# A nanobody against a Thermococcus translation factor

The surface covered by the starting nanobody was a patch of loops and short strands on a Thermococcus sp. translation factor, possibly a single domain of the protein. It combined aromatic and aliphatic side chains with a few charges. Every structure and binding outcome here came from computation rather than experiment.

Target sequence: MGLLRRIFGGKRGGLEPGRPTGQIEVLEQCEGGKNHLRVRVLDGLVYPGYRVSKKGRMPIRRLMMKGREVDFAVEGDIVDVILDGELDAKAGDTLKVYIV

Starting nanobody: QVQLQESGGGLVQAGGSLRLSCAASGSSVSDLQMGWYRQAPGKQRELVAHSPLFVASAYADSVKGRFTISRDNAKNTVYLQMNSLKPEDTAVYYCNAIQLLGDDGFAKYWGQGTQVTVSS

Predicted complex (target, then binder):
Amino acid sequence: MGLLRRIFGGKRGGLEPGRPTGQIEVLEQCEGGKNHLRVRVLDGLVYPGYRVSKKGRMPIRRLMMKGREVDFAVEGDIVDVILDGELDAKAGDTLKVYIV
Amino acid sequence: QVQLQESGGGLVQAGGSLRLSCAASGSSVSDLQMGWYRQAPGKQRELVAHSPLFVASAYADSVKGRFTISRDNAKNTVYLQMNSLKPEDTAVYYCNAIQLLGDDGFAKYWGQGTQVTVSS
Repeated sequence: MGLLRRIFGGKRGGLEPGRPTGQIEVLEQCEGGKNHLRVRVLDGLVYPGYRVSKKGRMPIRRLMMKGREVDFAVEGDIVDVILDGELDAKAGDTLKVYIV
Repeated sequence: QVQLQESGGGLVQAGGSLRLSCAASGSSVSDLQMGWYRQAPGKQRELVAHSPLFVASAYADSVKGRFTISRDNAKNTVYLQMNSLKPEDTAVYYCNAIQLLGDDGFAKYWGQGTQVTVSS
């Protein structure tokens, strides 16, 4: 399924082009790793299971507000985004949020 | 260009029910992220219910258990079933669609709004 997957074209062999549905501003990259960002939602909606990064490759595992897990975040919210992996980001970065 | 047309608003007594409809044209609702927002006088517009693609629907805490968003793809229409209405639900309700544009972004579309008034 490795190389043959790419040739034979299963769903897992490629992603659709990114389809952004929201935008966030990074307020800080929290310590302990590159998987926890504090962000402001600039536009659209943010859900666990959606993806962030410049190419939409990093799944959001959880959203937290003030120590509580939340189901979504909306424009104007400040939320902690817990990622399912590492993402290089710094304060001031603008990132798009993509569906799966 | 997506166009949205709301209907079903009106005056209702507290405890009553209404169903709002949002008919879409220019794209299939099955390709859109669909939602309902509301705005009371002097307040910011707030999300009420959202039917995103590929994940479960979400609701504002104030309406959970009372409101349900649903889709009818054959009619290209999205509904908001509102039960156990309270005076605090009084607002103009807006249908919203987010159209995904690939890597370049997304477009948002709004209907004209429909007034819901809940009297005590």

Residues are numbered sequentially along each chain, without an antibody numbering scheme. At the outset, the binder's CDR2 lay over target L45, Y47, Y50, F72, I99 and V100, while CDR3 ran along target G18 to G22 and reached target D43. All mutations were in the binder, and each mutant was compared with the parent sequence, meaning the best design up to that point.

## 1. A58G

A58, in CDR2, rested against target F72. Checked in silico, A58G looked like a large upgrade, and it was carried forward.

The backbones of binder G58 and A56 now hydrogen-bonded to target Y47, and that of binder Y59 to target D71. Binder H50 gave up its hydrogen bond to target Y47 but packed on target F72. Removing the methyl probably let the main chain settle closer to the target.

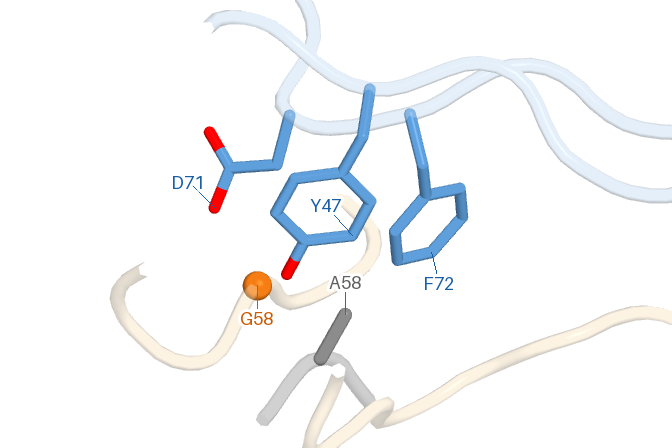
A58G beside target Y47, D71 and F72, with the old side chain in gray, the new one in orange and target residues in blue. The close-ups each come from a single predicted structure, whose polar contacts are dashed; a bond that most other predictions lack is treated as absent in the text.

## 2. Q33M+Q99D+L101W+F106R

Q33, in CDR1, hydrogen-bonded to target T21 and Y50. In CDR3, Q99 and L101 had no persistent contacts, and F106 lay on target T21, G22, D43 and G44. What these mutations did, basically, was boost predicted binding, and all four joined the parent sequence.

D99 formed a salt bridge with target R6, and W101 packed against target L3, R6, I7 and R19, drawing the target's N-terminal helix into the interface. R106 paired with target D43 and hydrogen-bonded to the backbone of target P20 and T21. M33 only brushed the surface. Matched charges and extra hydrophobic contact both plausibly helped, but this mutant could not apportion the credit.

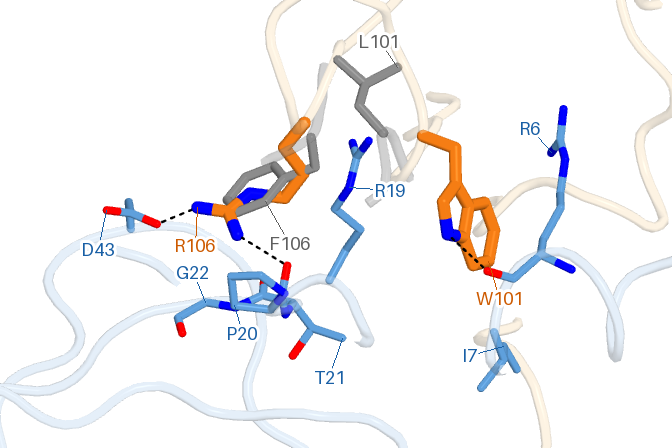
F106R and L101W with target R6, I7, R19, P20, T21, G22 and D43.

## 3. I98Y

I98, in CDR3, grazed target L45. If tested, I98Y would be expected to come out far behind the parent sequence.

The tyrosine did pack on target G44 and L45, so the contacts did not explain the loss. A large ring may have strained the base of the loop.

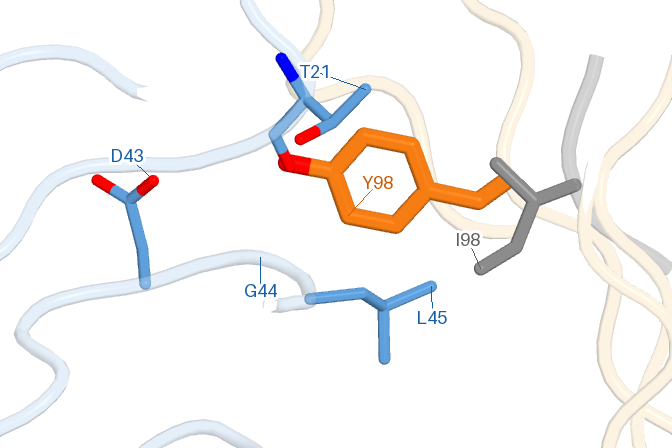
I98Y near target T21, D43, G44 and L45.

## 4. V55G

V55, in CDR2, nestled against target Y47, G49 and Y50. The binder with V55G was predicted to underperform the parent sequence by a wide margin.

No reliable bound arrangement emerged. Glycine presumably removed the hydrophobic contact with the tyrosines and loosened the loop.

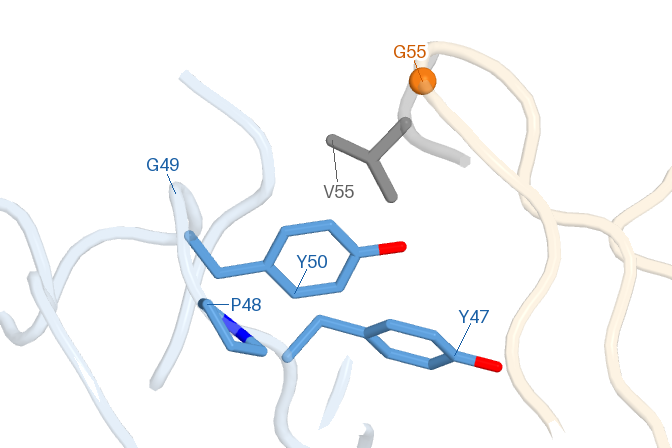
V55G at target Y47, P48, G49 and Y50.

## 5. V55K+Y59I+L100W+R106Y

In CDR2, V55 lay against target Y47, G49 and Y50, and Y59 bonded through its backbone to target D71. In CDR3, L100 made a backbone hydrogen bond to target R19 and packed on target T21, while R106 held target P20, T21 and D43. Compared with the parent sequence, this set produced much looser predicted binding.

The complex could not be modelled with confidence. A charge against the tyrosines, extra bulk at 100 and the loss of the partner for target D43 were all possible causes.

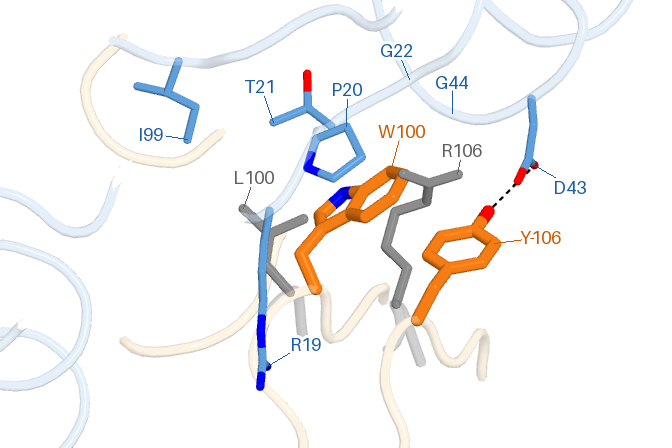
L100W and R106Y with target R19, P20, T21, G22, D43, G44 and I99.

## 6. L100F

L100 sat on target T21, its backbone bonded to target R19. Swapped into the parent sequence, L100F severely impaired modelled binding.

The ring packed on target R19 and I99, but binder L53, F54 and D99 lost their contacts with target L3, L4 and R6, respectively. The larger side chain may have shifted the loops relative to the helix.

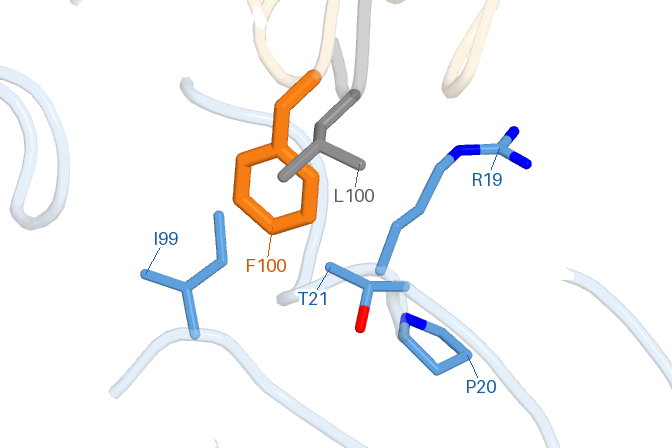
L100F among target R19, P20, T21 and I99.

## 7. S28I+F54G+G58A+W101G

S28, in CDR1, had no lasting contact, and G58 skimmed target D71 and F72. F54, in CDR2, packed on target L3, L4, I7 and I99, and W101 on target L3, R6, I7 and R19. In silico, this mutant looked like a major downgrade.

It had no dependable pose. Stripping both aromatic side chains from the helix was a likely cause, although the mutant also undid the favorable glycine at 58.

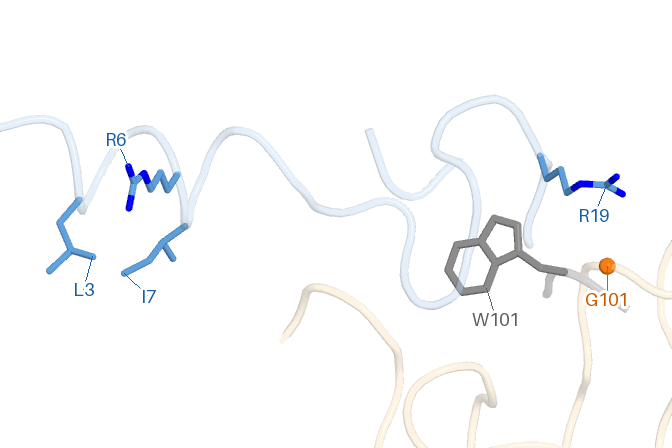
W101G with target L3, R6, I7 and R19.

## 8. R106H

R106 bridged to target D43, packed on target T21 and hydrogen-bonded to the backbone of target P20 and T21. What R106H did was reduce predicted binding.

Histidine kept the bond to target P20 and the packing on T21, but lost the salt bridge and the bond to T21. Binder L53 and F54 also slipped off target L3 and L4. Shorter and mostly neutral, histidine was probably a poorer partner for the aspartate.

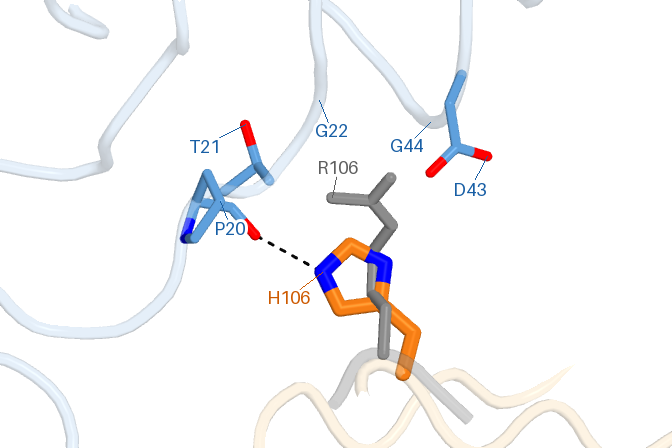
R106H beside target P20, T21, G22, D43 and G44.

## 9. M33Q

M33 made only glancing contact with target T21, L45 and Y50. If tested, this return to the starting glutamine would be expected to fall well behind the parent sequence.

No convincing complex was obtained. This isolated methionine as important in the current background, though its sparse contacts did not show why. Perhaps a polar amide was costly to bury once the surrounding interface had changed.

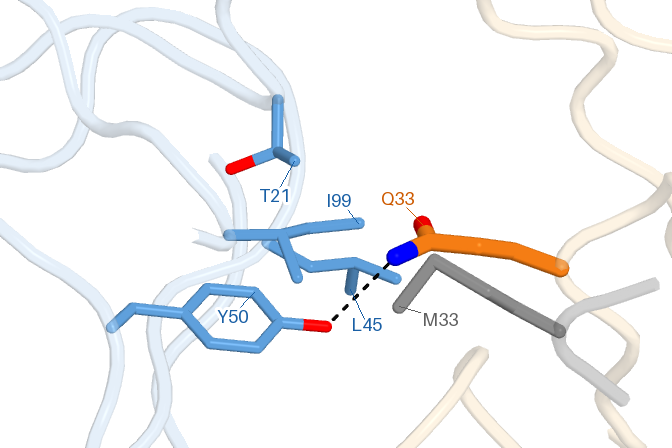
M33Q near target T21, L45, Y50 and I99.

## 10. V55P

V55 fitted against target Y47, G49 and Y50. The binder with V55P greatly underperformed the parent sequence in the predictions.

Proline still touched both tyrosines but no longer packed on target G49. The backbone hydrogen bond to target Y50 moved from binder L53 to F54, and binder W101 left target L3. New salt bridges from binder K108 to target D43 and E75 did not compensate. As with glycine here, the loop's shape may have suffered.

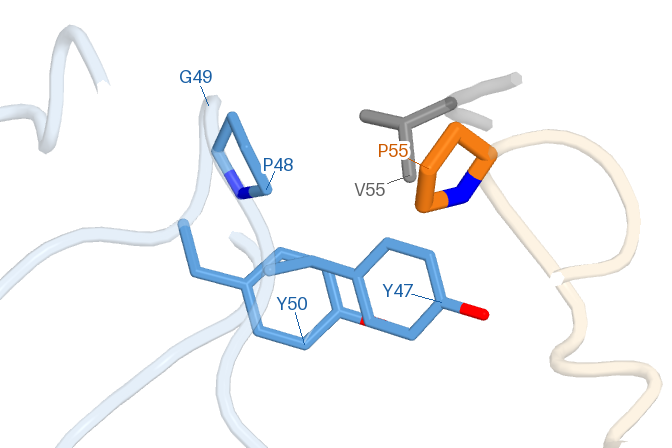
V55P at target Y47, P48, G49 and Y50.

## 11. A56P

A56, in CDR2, had no stable contact with the target in the parent sequence. By comparison with that parent, A56P produced tighter predicted binding, and it was carried forward.

Proline made no stable contact either, so contacts did not account for the gain. It may have stiffened CDR2 in a shape suited to binding.

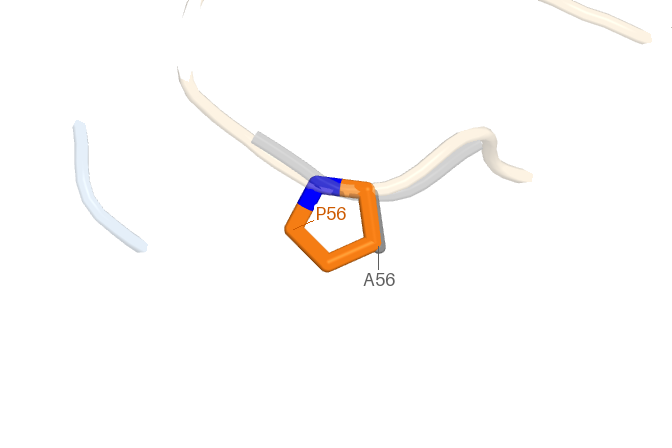
A56P, with no target residue close enough to be drawn.

## 12. S27E+D31G+F54I+L100E

In CDR1, S27 grazed target R6, while D31 packed on it and hydrogen-bonded to the backbone of target L3. F54 covered target L3, I7, I99 and V100. L100 packed on target T21 and I99 and shared a main-chain hydrogen bond with target R19. Swapped into the parent sequence, these mutations sharply impaired predicted binding.

E27 gained a salt bridge to target R6, and E100 a hydrogen bond to target T21. However, G31 lost contact, I54 reached only target I99, and the main-chain bond to target R19 disappeared. The new polar contacts apparently could not replace the lost packing and backbone bonds.

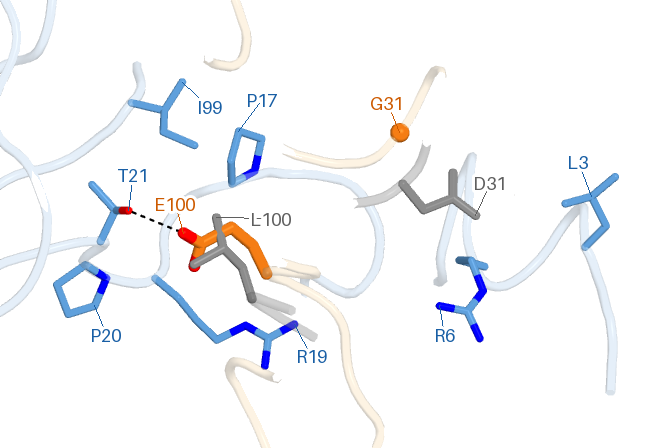
L100E and D31G with target L3, R6, P17, R19, P20, T21 and I99.

## 13. G102Y

G102, in CDR3, lightly touched target R19. Checked computationally, G102Y looked like a steep downgrade.

Tyrosine added no real packing. Binder L100 lost its main-chain bond to target R19, and binder D31 and L53 let go of target L3. Glycine may have permitted a turn that tyrosine could not adopt.

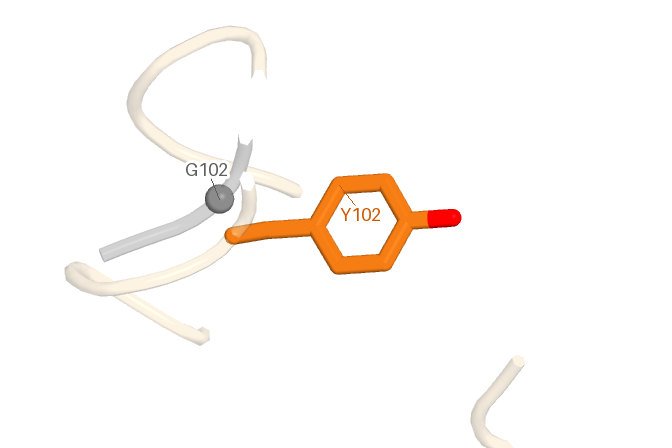
G102Y, with no target residue near enough to be shown.

## 14. S30P

S30, in CDR1, just brushed target L3. What S30P did was leave predicted binding about as it was, so the parent sequence was kept.

Proline had no regular target contact. Binder D99 lost its salt bridge to target R6, and binder W101 its packing on target L3 and R6, which suggested that these particular helix contacts were not indispensable.

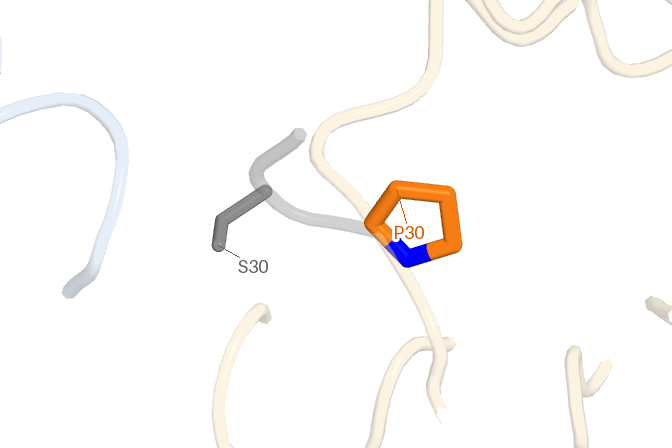
S30P, with the old binder laid onto the new pose and no target residue close enough to be drawn.

## 15. G58Y

G58 passed close to target D71 and F72. If tested, G58Y would be expected to trail the parent sequence badly.

The mutant gave no trustworthy pose. Since even alanine had fared much worse than glycine, there was probably little room for a side chain here.

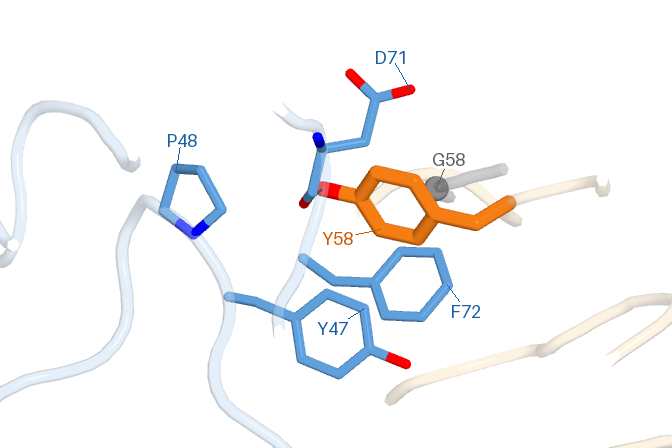
G58Y beside target Y47, P48, D71 and F72.

## 16. Y59H+D99N+W101Y+G102D

Y59 bonded through its backbone to target D71, D99 paired with target R6, and G102 grazed target R19. W101 packed on target L3, R6, P17, G18 and I99 and hydrogen-bonded to the backbone of target E16. The binder with these mutations was predicted to underperform the parent sequence considerably.

H59 kept the backbone bond, but N99 lost the salt bridge and Y101 merely skimmed the target's loop. D102 made a backbone bond to target R19 as binder L100 lost its own. The CDR3 mutations were the likelier cause, though none was isolated.

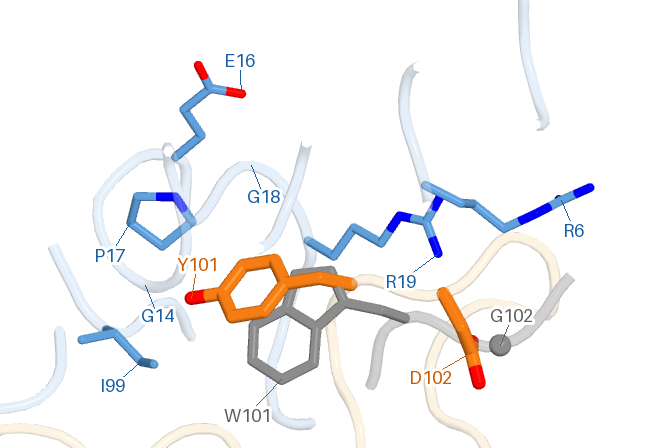
W101Y and G102D with target R6, G14, E16, P17, G18, R19 and I99.

## 17. L53R+V55I+Y59F+R106K

L53, in CDR2, packed on target L3 and made a backbone bond to target Y50. V55 lay against target Y47, G49 and Y50, Y59 bonded to target D71, and R106 engaged target P20, T21 and D43. Compared with the parent sequence, this combination produced far looser computed binding.

No pose could be assigned reliably. Arginine at 53 put a charge into a hydrophobic contact, but the conservative mutations could have contributed too: isoleucine is bulkier than valine, and lysine has fewer hydrogen-bond donors than arginine.

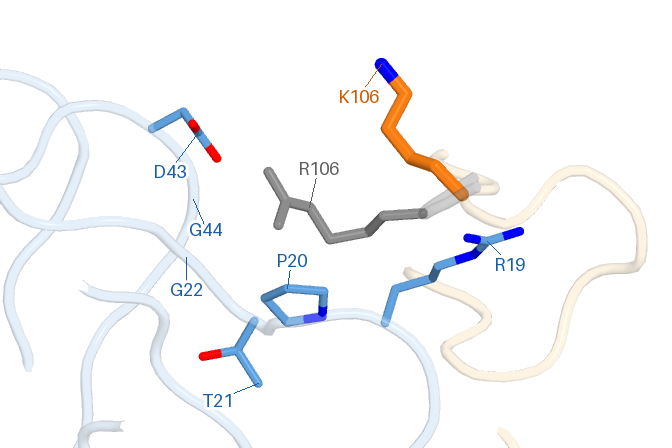
R106K with target R19, P20, T21, G22, D43 and G44, the mutant laid onto the earlier design's pose.

## 18. S30G+F54S+G102N+G105E

S30 brushed target L3, and the CDR3 glycines G102 and G105 brushed target R19. F54 packed on target L3, I7, I99 and V100. Swapped into the parent sequence, this set greatly impaired predicted binding.

S54 only grazed target I99, G30 lost contact, and binder D31 and L53 came away from the helix. N102 made a backbone bond to target R19, but E105 formed no salt bridge with it. Losing the phenyl ring and the glycine at 102 were both plausible causes.

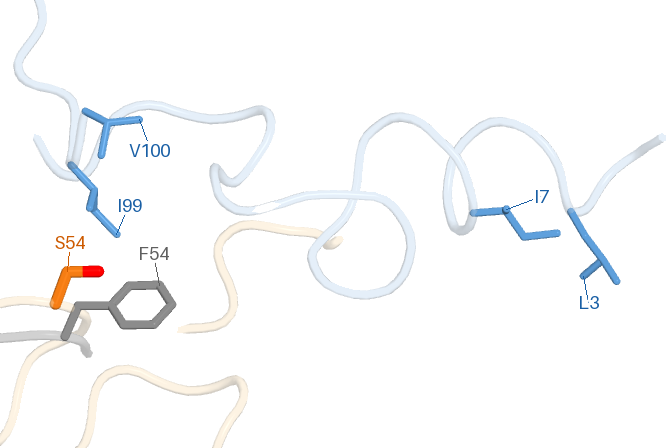
F54S with target L3, I7, I99 and V100.

## What this target wants from a binder

The best design was mutant 11, carrying Q33M+A56P+A58G+Q99D+L101W+F106R. It was predicted to bind far better than the starting nanobody, with a confidently modelled interface.

Final sequence: QVQLQESGGGLVQAGGSLRLSCAASGSSVSDLMMGWYRQAPGKQRELVAHSPLFVPSGYADSVKGRFTISRDNAKNTVYLQMNSLKPEDTAVYYCNAIDLWGDDGRAKYWGQGTQVTVSS

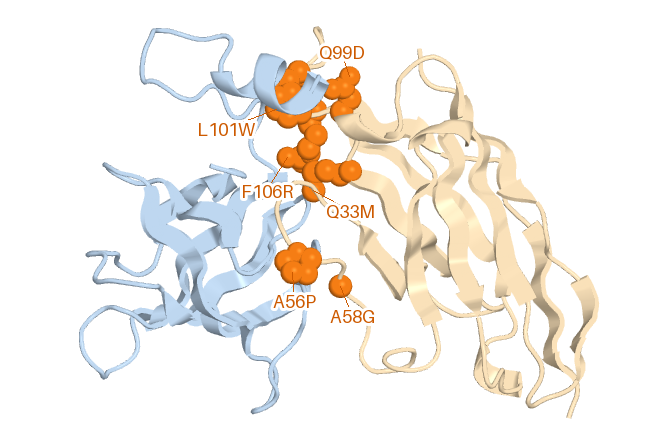
The final complex, with the target in pale blue, the binder in pale orange and side chains that differ from the start as orange spheres.

In CDR2, the predictions favored valine at 55 against target Y47, G49 and Y50, proline at 56, and glycine at 58, where the main chain approached target D71 and F72. In CDR1, they favored methionine over glutamine at 33, next to target T21. In CDR3, they favored leucine at 100 on target T21 and I99, glycine at 102, and arginine at 106 to reach both target D43 and the backbone of target P20 and T21.

The best model also placed binder L53, F54 and W101 on the hydrophobic surface formed by the target's helix and C-terminus, with binder D31 and D99 beside target R6. These positions were only ever mutated in groups, so their individual worth remained less certain. Binder framework residues completed the site, with L47 on target F72 and V74, D61 paired with target R68, and K64 with target D71.

The predictions argued against larger aromatic side chains at binder positions 58, 98, 100 and 102, against glycine or proline at 55, and against trading hydrophobic packing or backbone hydrogen bonds for an extra salt bridge.